# Reading a binder interface on a DUF5655 domain

A methionine, with its flexible, oily side chain, sits among the charged and aromatic residues of a largely helical site on the DUF5655 domain-containing protein. This protein is the target, and a 79-residue minibinder lies against it.

Target sequence: MSEDSFFLECDRISQAVDAVQYERMRWAKTEGPMLARLVELAQAAIAERSEFEWTEEGATSDIKRFVLKVHSNRVAGLVLWLDQGHAMATIEEIGRSRYGVTPGDPIRADFALVDEAWMAATLQALFARIRF

Starting binder: MSEEEIDELFDEAFELAEERSERSGVSEFALMARMGDVAWGLLYAAKRAGRPITKEEIMRVLYELVDEMERAHEEARRQ

Backbone model:
Amino acid sequence: MSEDSFFLECDRISQAVDAVQYERMRWAKTEGPMLARLVELAQAAIAERSEFEWTEEGATSDIKRFVLKVHSNRVAGLVLWLDQGHAMATIEEIGRSRYGVTPGDPIRADFALVDEAWMAATLQALFARIRF
Amino acid sequence: MSEEEIDELFDEAFELAEERSERSGVSEFALMARMGDVAWGLLYAAKRAGRPITKEEIMRVLYELVDEMERAHEEARRQ
Repeated sequence: MSEDSFFLECDRISQAVDAVQYERMRWAKTEGPMLARLVELAQAAIAERSEFEWTEEGATSDIKRFVLKVHSNRVAGLVLWLDQGHAMATIEEIGRSRYGVTPGDPIRADFALVDEAWMAATLQALFARIRF
Repeated sequence: MSEEEIDELFDEAFELAEERSERSGVSEFALMARMGDVAWGLLYAAKRAGRPITKEEIMRVLYELVDEMERAHEEARRQ
């Protein structure tokens, strides 16, 4: 491998790692907080249904996770993330829950198009996957 | 830009989105999505080029972007 070829590979690796770091910062400071705010607004829209609660649990550097509780029972987990400029949402089975979830693909949307209406429709579709 | 300056930038951007959404009716989330995309694009491009960029330079671009989005929104409403 020539010295020039070695430096080109170094550049490729460096740029790939740098791009991942920027995606994580972007998630932490922009898209993640926006999606969490949309969940909070959706929770506020059903405030009359006081038996429904969302608790943020298990967030990582690249996902937001909320546990749905109904009558103080853990029911399912809402998971949100970003994939190449698209908001991604799914619902998953969680530990210590009697309830299952019908398998399905994550719901995705161009992040430029997410809003309260999108979040409401998304939660409605994901809730329909919960099995009792 | 330092992490603190980036935090200040996005605090200002969130404030701008809220303020302009209230006055114009454009979705606050649509404004933030576009501002975020542009701001992160500028930050990343500046880092790759080894060229410093300031919060003020980025905010100037964001103001122009929001002005354009408000104009497009108003035009769409009048049809």

All structures and binding effects here come from computational prediction rather than from experiments.

The binder's second helix makes most of the starting contacts, while its first helix meets the target's K29 and M34. Each candidate makes one substitution in the baseline, the best design so far, and replaces that baseline only if it is predicted to bind better.

## 1. D37S

The binder's D37, in helix 2, forms a salt bridge with the target's R26. Does the D37S variant at least match the baseline?

Result: No, it is predicted to fall short. Serine only grazes R26. Being shorter and uncharged, it probably cannot replace the attraction between carboxylate and arginine.

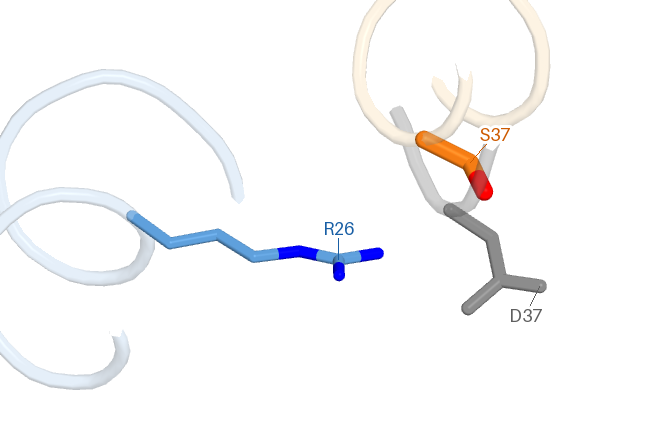
D37S beside the target's R26, with the old side chain in gray, the new one in orange and target residues in blue. Dashes in these pictures mark polar contacts in a single prediction; the discussion ignores those that don't recur across predictions.

## 2. K47Y

The binder's K47, in helix 2, rests against the target's D18 and forms a salt bridge with it. Would K47Y make the complex more or less stable?

Result: About equally stable, by prediction. Tyrosine stays against D18 and hydrogen bonds to it, while the binder's F29 loses touch with the target's R37 and E116. A positive charge appears unnecessary here.

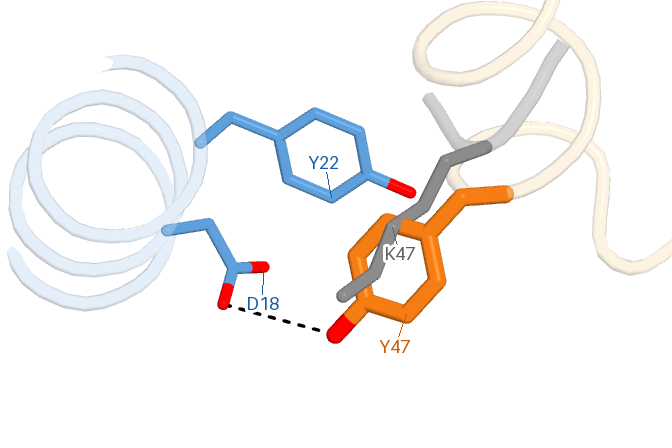
K47Y with the target's D18 and Y22.

## 3. E28D

In helix 2, the binder's E28 makes a salt bridge with the target's R37. What does E28D do to the interaction?

Result: Nothing notable; the modelled interaction holds. The shorter aspartate still pairs with R37, which likely explains the tie despite some reshuffling of nearby contacts. The starting design remains the baseline.

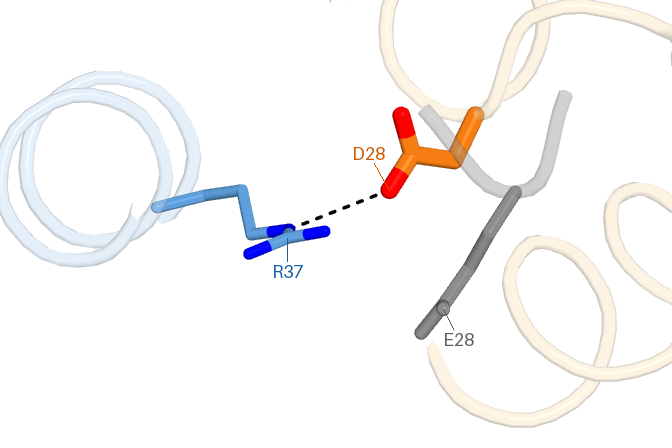
E28D next to the target's R37.

## 4. A33Y

The binder's A33, in helix 2, touches the target's F111 with its methyl group. Would the A33Y variant be a stronger or a weaker binder?

Result: Stronger, the prediction suggests. Tyrosine keeps F111 and also reaches the target's M34 and loop residue G85, and the binder's S27 gains a hydrogen bond to the F111 backbone. The ring probably fills space that alanine leaves empty. A33Y is carried forward.

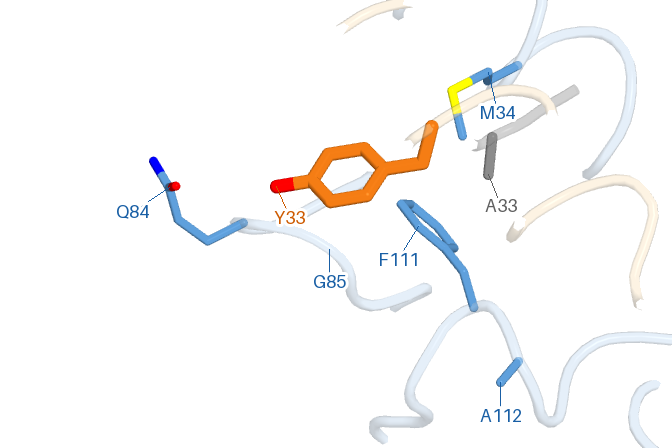
A33Y among the target's M34, Q84, G85, F111 and A112.

## 5. G36D

The binder's G36, in helix 2, makes only glancing contact with the target's R26 and T30. How does G36D affect complex formation?

Result: Complex formation is predicted to be strongly disfavoured. Aspartate gains a salt bridge with R26 and a hydrogen bond to T30, while the binder's F10 loses the target's K29. The new bonds do not explain the decline. Perhaps the helices lie too close here to accommodate a charged side chain, which must shed water to fit.

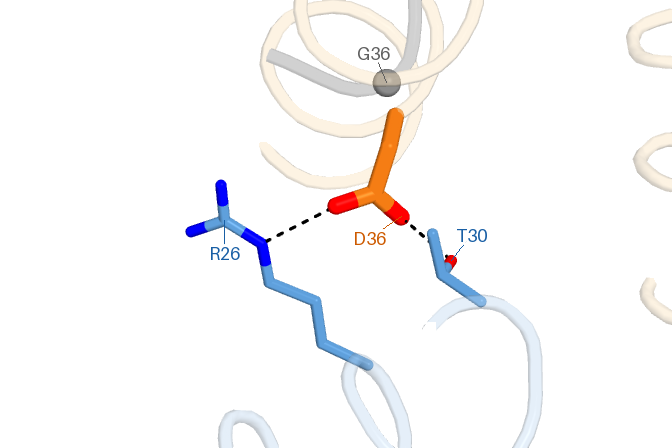
G36D near the target's R26 and T30.

## 6. M32F

In helix 2, the binder's M32 lies against the target's M34. Does M32F disrupt the association?

Result: No, predicted association is unaffected. Phenylalanine keeps M34 and adds the target's T30, which the binder's F14 gives up. Either hydrophobic side chain seems able to cover this patch.

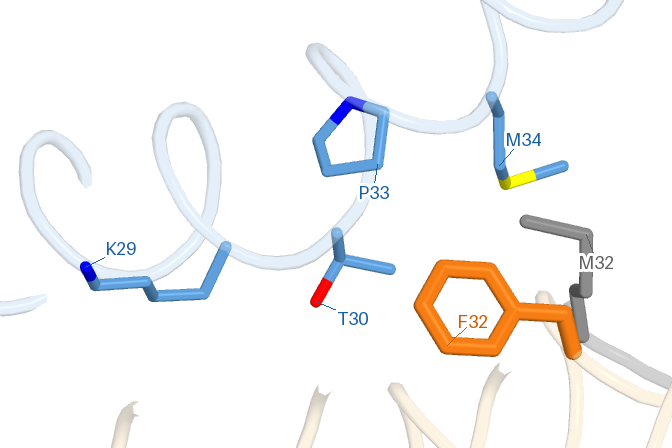
M32F with the target's K29, T30, P33 and M34.

## 7. F10M

The binder's F10, in helix 1, leans on the target's K29 in the current baseline. Is the F10M variant at least as good?

Result: Yes, and it is predicted to surpass the baseline. Methionine keeps the K29 contact, and the binder's E3 and I6 now settle against that lysine too. A flexible chain may let helix 1 fit along the lysine's hydrocarbon stem better than a rigid ring does. F10M joins A33Y in the baseline.

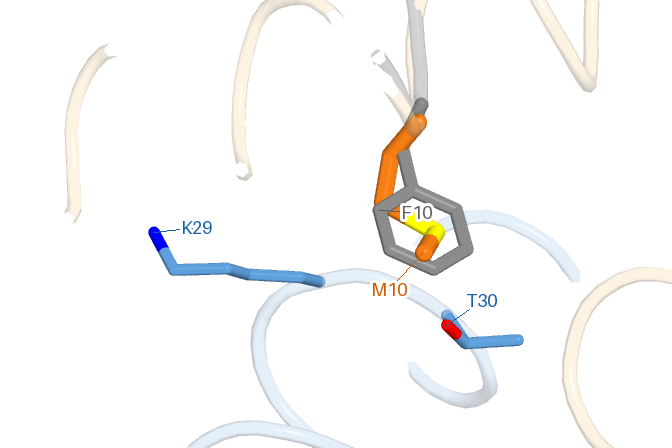
F10M beside the target's K29 and T30.

## 8. E28W

The binder's E28 still holds its salt bridge with the target's R37. With E28W, would the complex be more or less stable?

Result: More stable, as modelled. Tryptophan lies against the target's M34 and R37, and the binder's E18 takes up a salt bridge with R37. The binder's A30 gains the target's F111, and its Y33 trades the target's M34 for Q84. The likely benefit is that a broad ring covers methionine and arginine while the charge finds another partner. The baseline becomes A33Y/F10M/E28W.

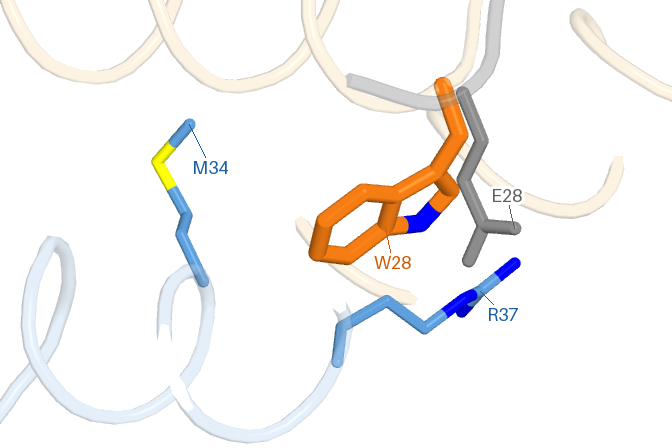
E28W with the target's M34 and R37.

## 9. K47V

The binder's K47 now touches the target's Y22 as well as D18, its salt-bridge partner. What does K47V do to the interaction?

Result: The interaction is predicted to hold. Valine keeps only the Y22 contact. Together with K47Y, this suggests that the D18 salt bridge adds little, perhaps because water competes for charges at the edge of the site.

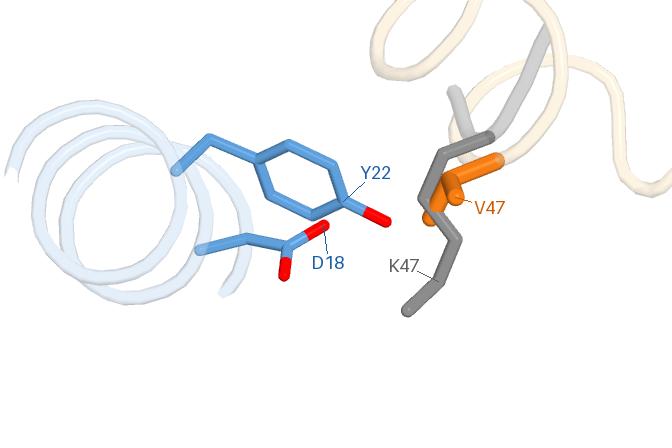
K47V near the target's D18 and Y22.

## 10. A30G

The binder's A30, in helix 2, nestles against the target's F111 and A112. Would A30G give a stronger or a weaker binder?

Result: Neither; it seems equivalent in the prediction. Glycine loses the methyl contacts but makes a backbone-to-backbone hydrogen bond with F111. A close approach may matter more here than the methyl itself.

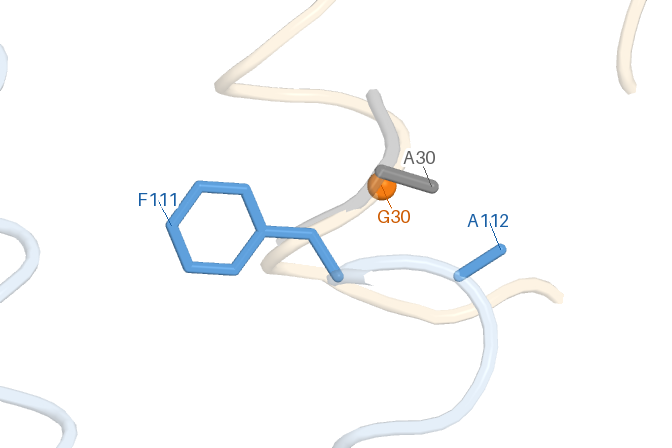
A30G beside the target's F111 and A112.

## 11. R48K

In helix 2, the binder's R48 just brushes the target's Q15. What effect does R48K have on complex formation?

Result: It is predicted to leave complex formation unaffected. Lysine has no lasting contact with the target. The charge is preserved, and there is probably little to lose at so peripheral a position.

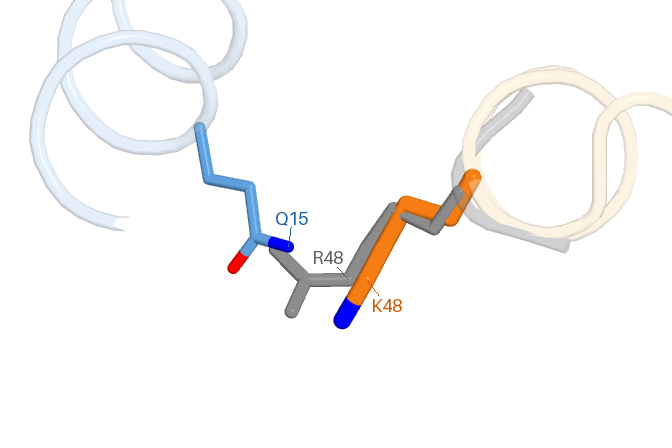
R48K near the target's Q15.

## 12. F29Q

The binder's F29, in helix 2, sits among the target's M34, R37, L38, L41, F111 and V114. Does F29Q disrupt the association?

Result: Yes, predicted association is severely disrupted. Glutamine keeps M34, F111 and V114 and hydrogen bonds to the M34 backbone, but loses R37 and both leucines. A polar amide is probably a poor substitute for a ring in this mostly hydrophobic pocket.

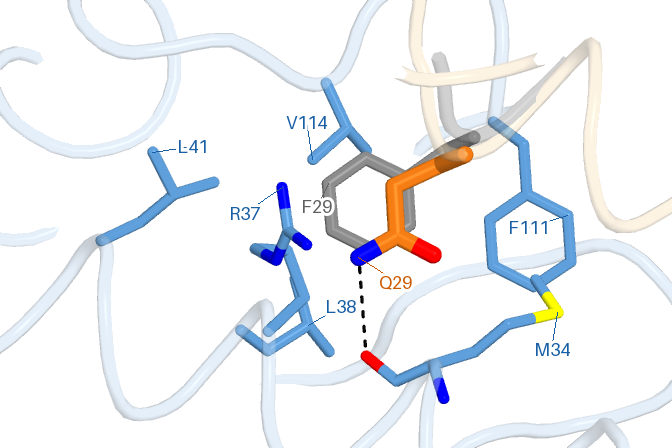
F29Q among the target's M34, R37, L38, L41, F111 and V114.

## 13. W40Q

The binder's W40, in helix 2, spreads across the target's Y22, M25, R26 and K29 and hydrogen bonds to T30. Does the W40Q variant keep up with the baseline?

Result: No, it is predicted to fall far short. Glutamine retains only R26. Elsewhere, the binder's E3 loses its salt bridge to the target's K29, and its S27 loses a hydrogen bond to the target's V114 backbone. Removing the broad indole ring seems to unsettle much of the interface.

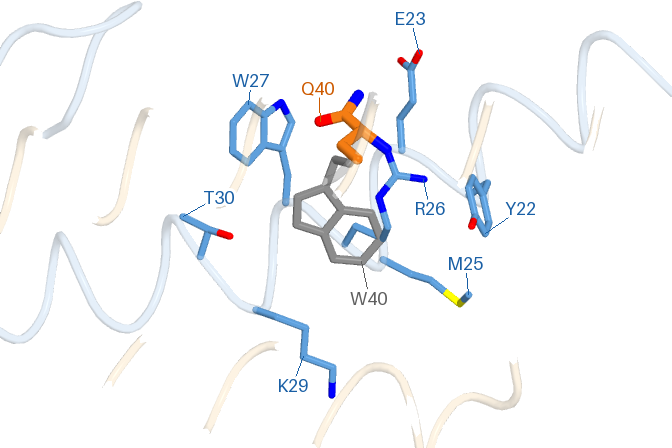
W40Q with target residues including Y22, M25, R26, K29 and T30.

## 14. A30D

The binder's A30 remains in contact with the target's F111 and A112. Would A30D leave the complex more or less stable?

Result: Less stable, according to the prediction. Aspartate finds no consistent partner, and the binder's S27 loses its hydrogen bond to the target's V114 backbone. Since alanine and glycine both suit this spot, a larger, charged group probably prevents a close approach to the nonpolar surface.

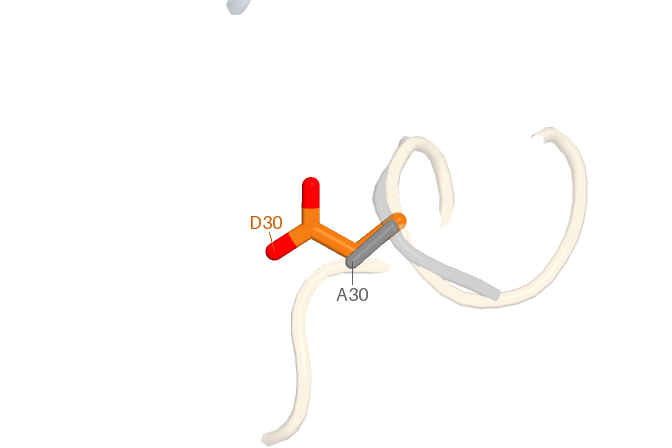
A30D, with the old binder laid onto the new pose and no target residue close enough to be drawn.

## 15. W40H

The binder's W40 covers the target's helix from Y22 to K29 and hydrogen bonds to T30. What does W40H do to the interaction?

Result: It loosens the predicted interaction, though less than W40Q does. Histidine keeps M25, R26, K29 and the T30 hydrogen bond, but loses Y22. Its ring nitrogen can likely stand in for tryptophan's, while the smaller ring covers less surface.

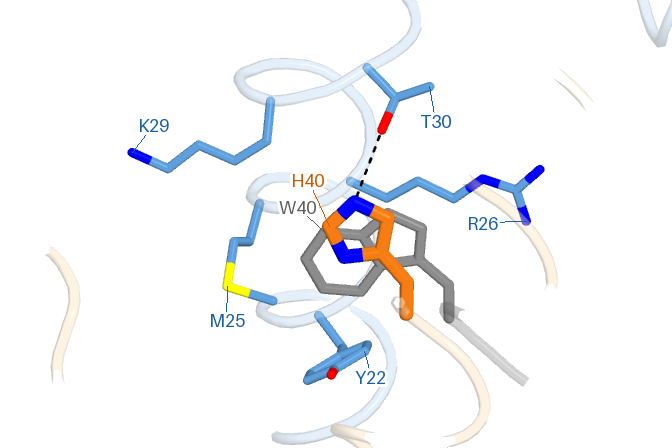
W40H with the target's Y22, M25, R26, K29 and T30.

## 16. W40Y

In the baseline, the binder's W40 combines ring contacts to the target's Y22, M25, R26 and K29 with its bond to T30. Would the W40Y variant bind more strongly or more weakly?

Result: Much more weakly, the prediction indicates. Tyrosine keeps M25, R26 and K29 but loses both Y22 and the T30 hydrogen bond. The binder's E3 and I6 also let go of K29. An aromatic ring alone seems insufficient: all the replacements at this position lose Y22, and those that also lose the T30 bond fare worst.

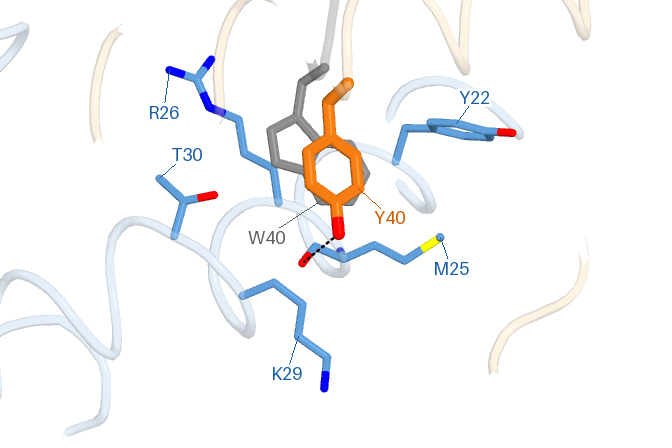
W40Y with the target's Y22, M25, R26, K29 and T30.

## 17. Y33W

The binder's Y33 rests on the target's Q84, G85 and F111. How does Y33W influence complex formation?

Result: Complex formation is predicted to be essentially unchanged. Tryptophan keeps these partners and adds the target's E31. Either large ring seems to fill the space adequately, so the baseline keeps tyrosine.

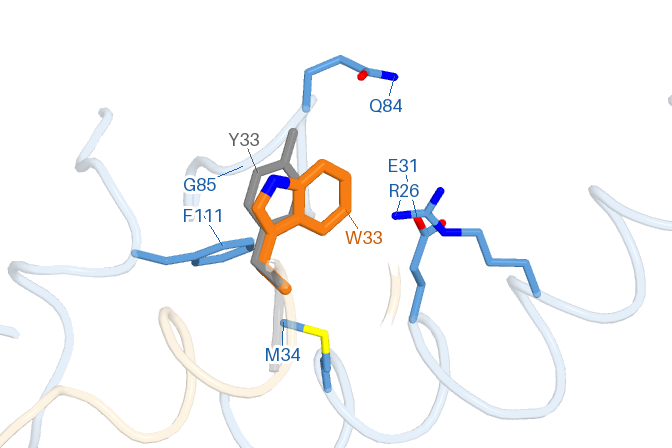
Y33W with target residues including E31, Q84, G85 and F111.

## 18. I6M

In helix 1, the binder's I6 touches the target's K29. Does I6M disrupt the association?

Result: No, modelled association is unaffected. Methionine keeps K29 and reaches the target's M25, while the binder's M10 gains the target's T30. These extra contacts may be too superficial to matter, and the baseline keeps isoleucine.

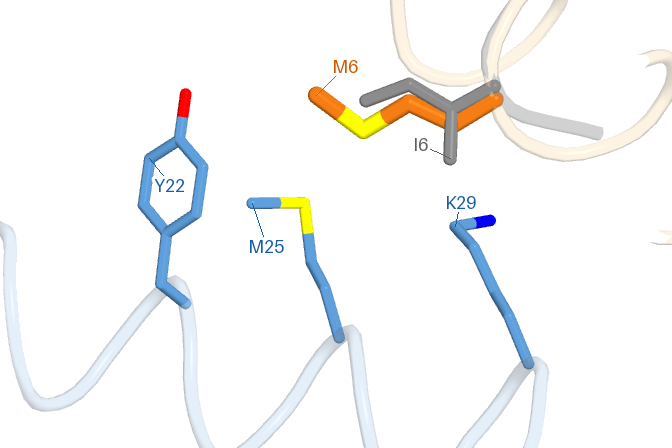
I6M near the target's Y22, M25 and K29.

## The best design

The best design overall is candidate 8, carrying A33Y/F10M/E28W. It is predicted to bind far better than the starting design, and its interface is modelled with confidence.

Final binder: MSEEEIDELMDEAFELAEERSERSGVSWFALMYRMGDVAWGLLYAAKRAGRPITKEEIMRVLYELVDEMERAHEEARRQ

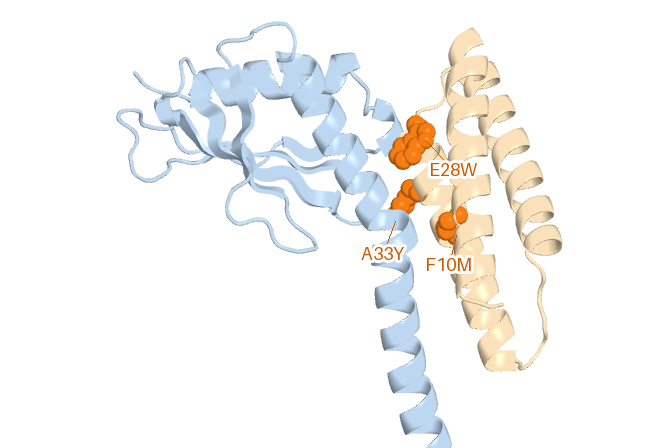
The whole final complex, with the target in pale blue, the binder in pale orange and the side chains that differ from the start as orange spheres.

## What this target wants from a binder

The predictions favour two aromatic anchors on the binder's second helix. F29 fills the hydrophobic pocket lined by the target's M34, L38, L41, F111 and V114. W40 spans the target's Y22, M25, R26 and K29 while hydrogen bonding to T30, a combination that no tested replacement reproduces.

Around these anchors, the predictions favour tyrosine or tryptophan at binder position 33, against the target's F111 and Q84–G85 loop, and tryptophan at position 28, over the target's M34 and R37. Methionine is preferred to phenylalanine at binder position 10, beside the target's K29. The binder's D37 is worth keeping for its salt bridge with the target's R26, whereas binder positions 6, 32, 47 and 48 tolerate the substitutions tried.

Binder positions 30 and 36 appear best kept small, with alanine or glycine at 30 and glycine at 36. The predictions argue against aspartate at either, even where it gains a salt bridge, and against a polar amide at 29 or a smaller side chain at 40.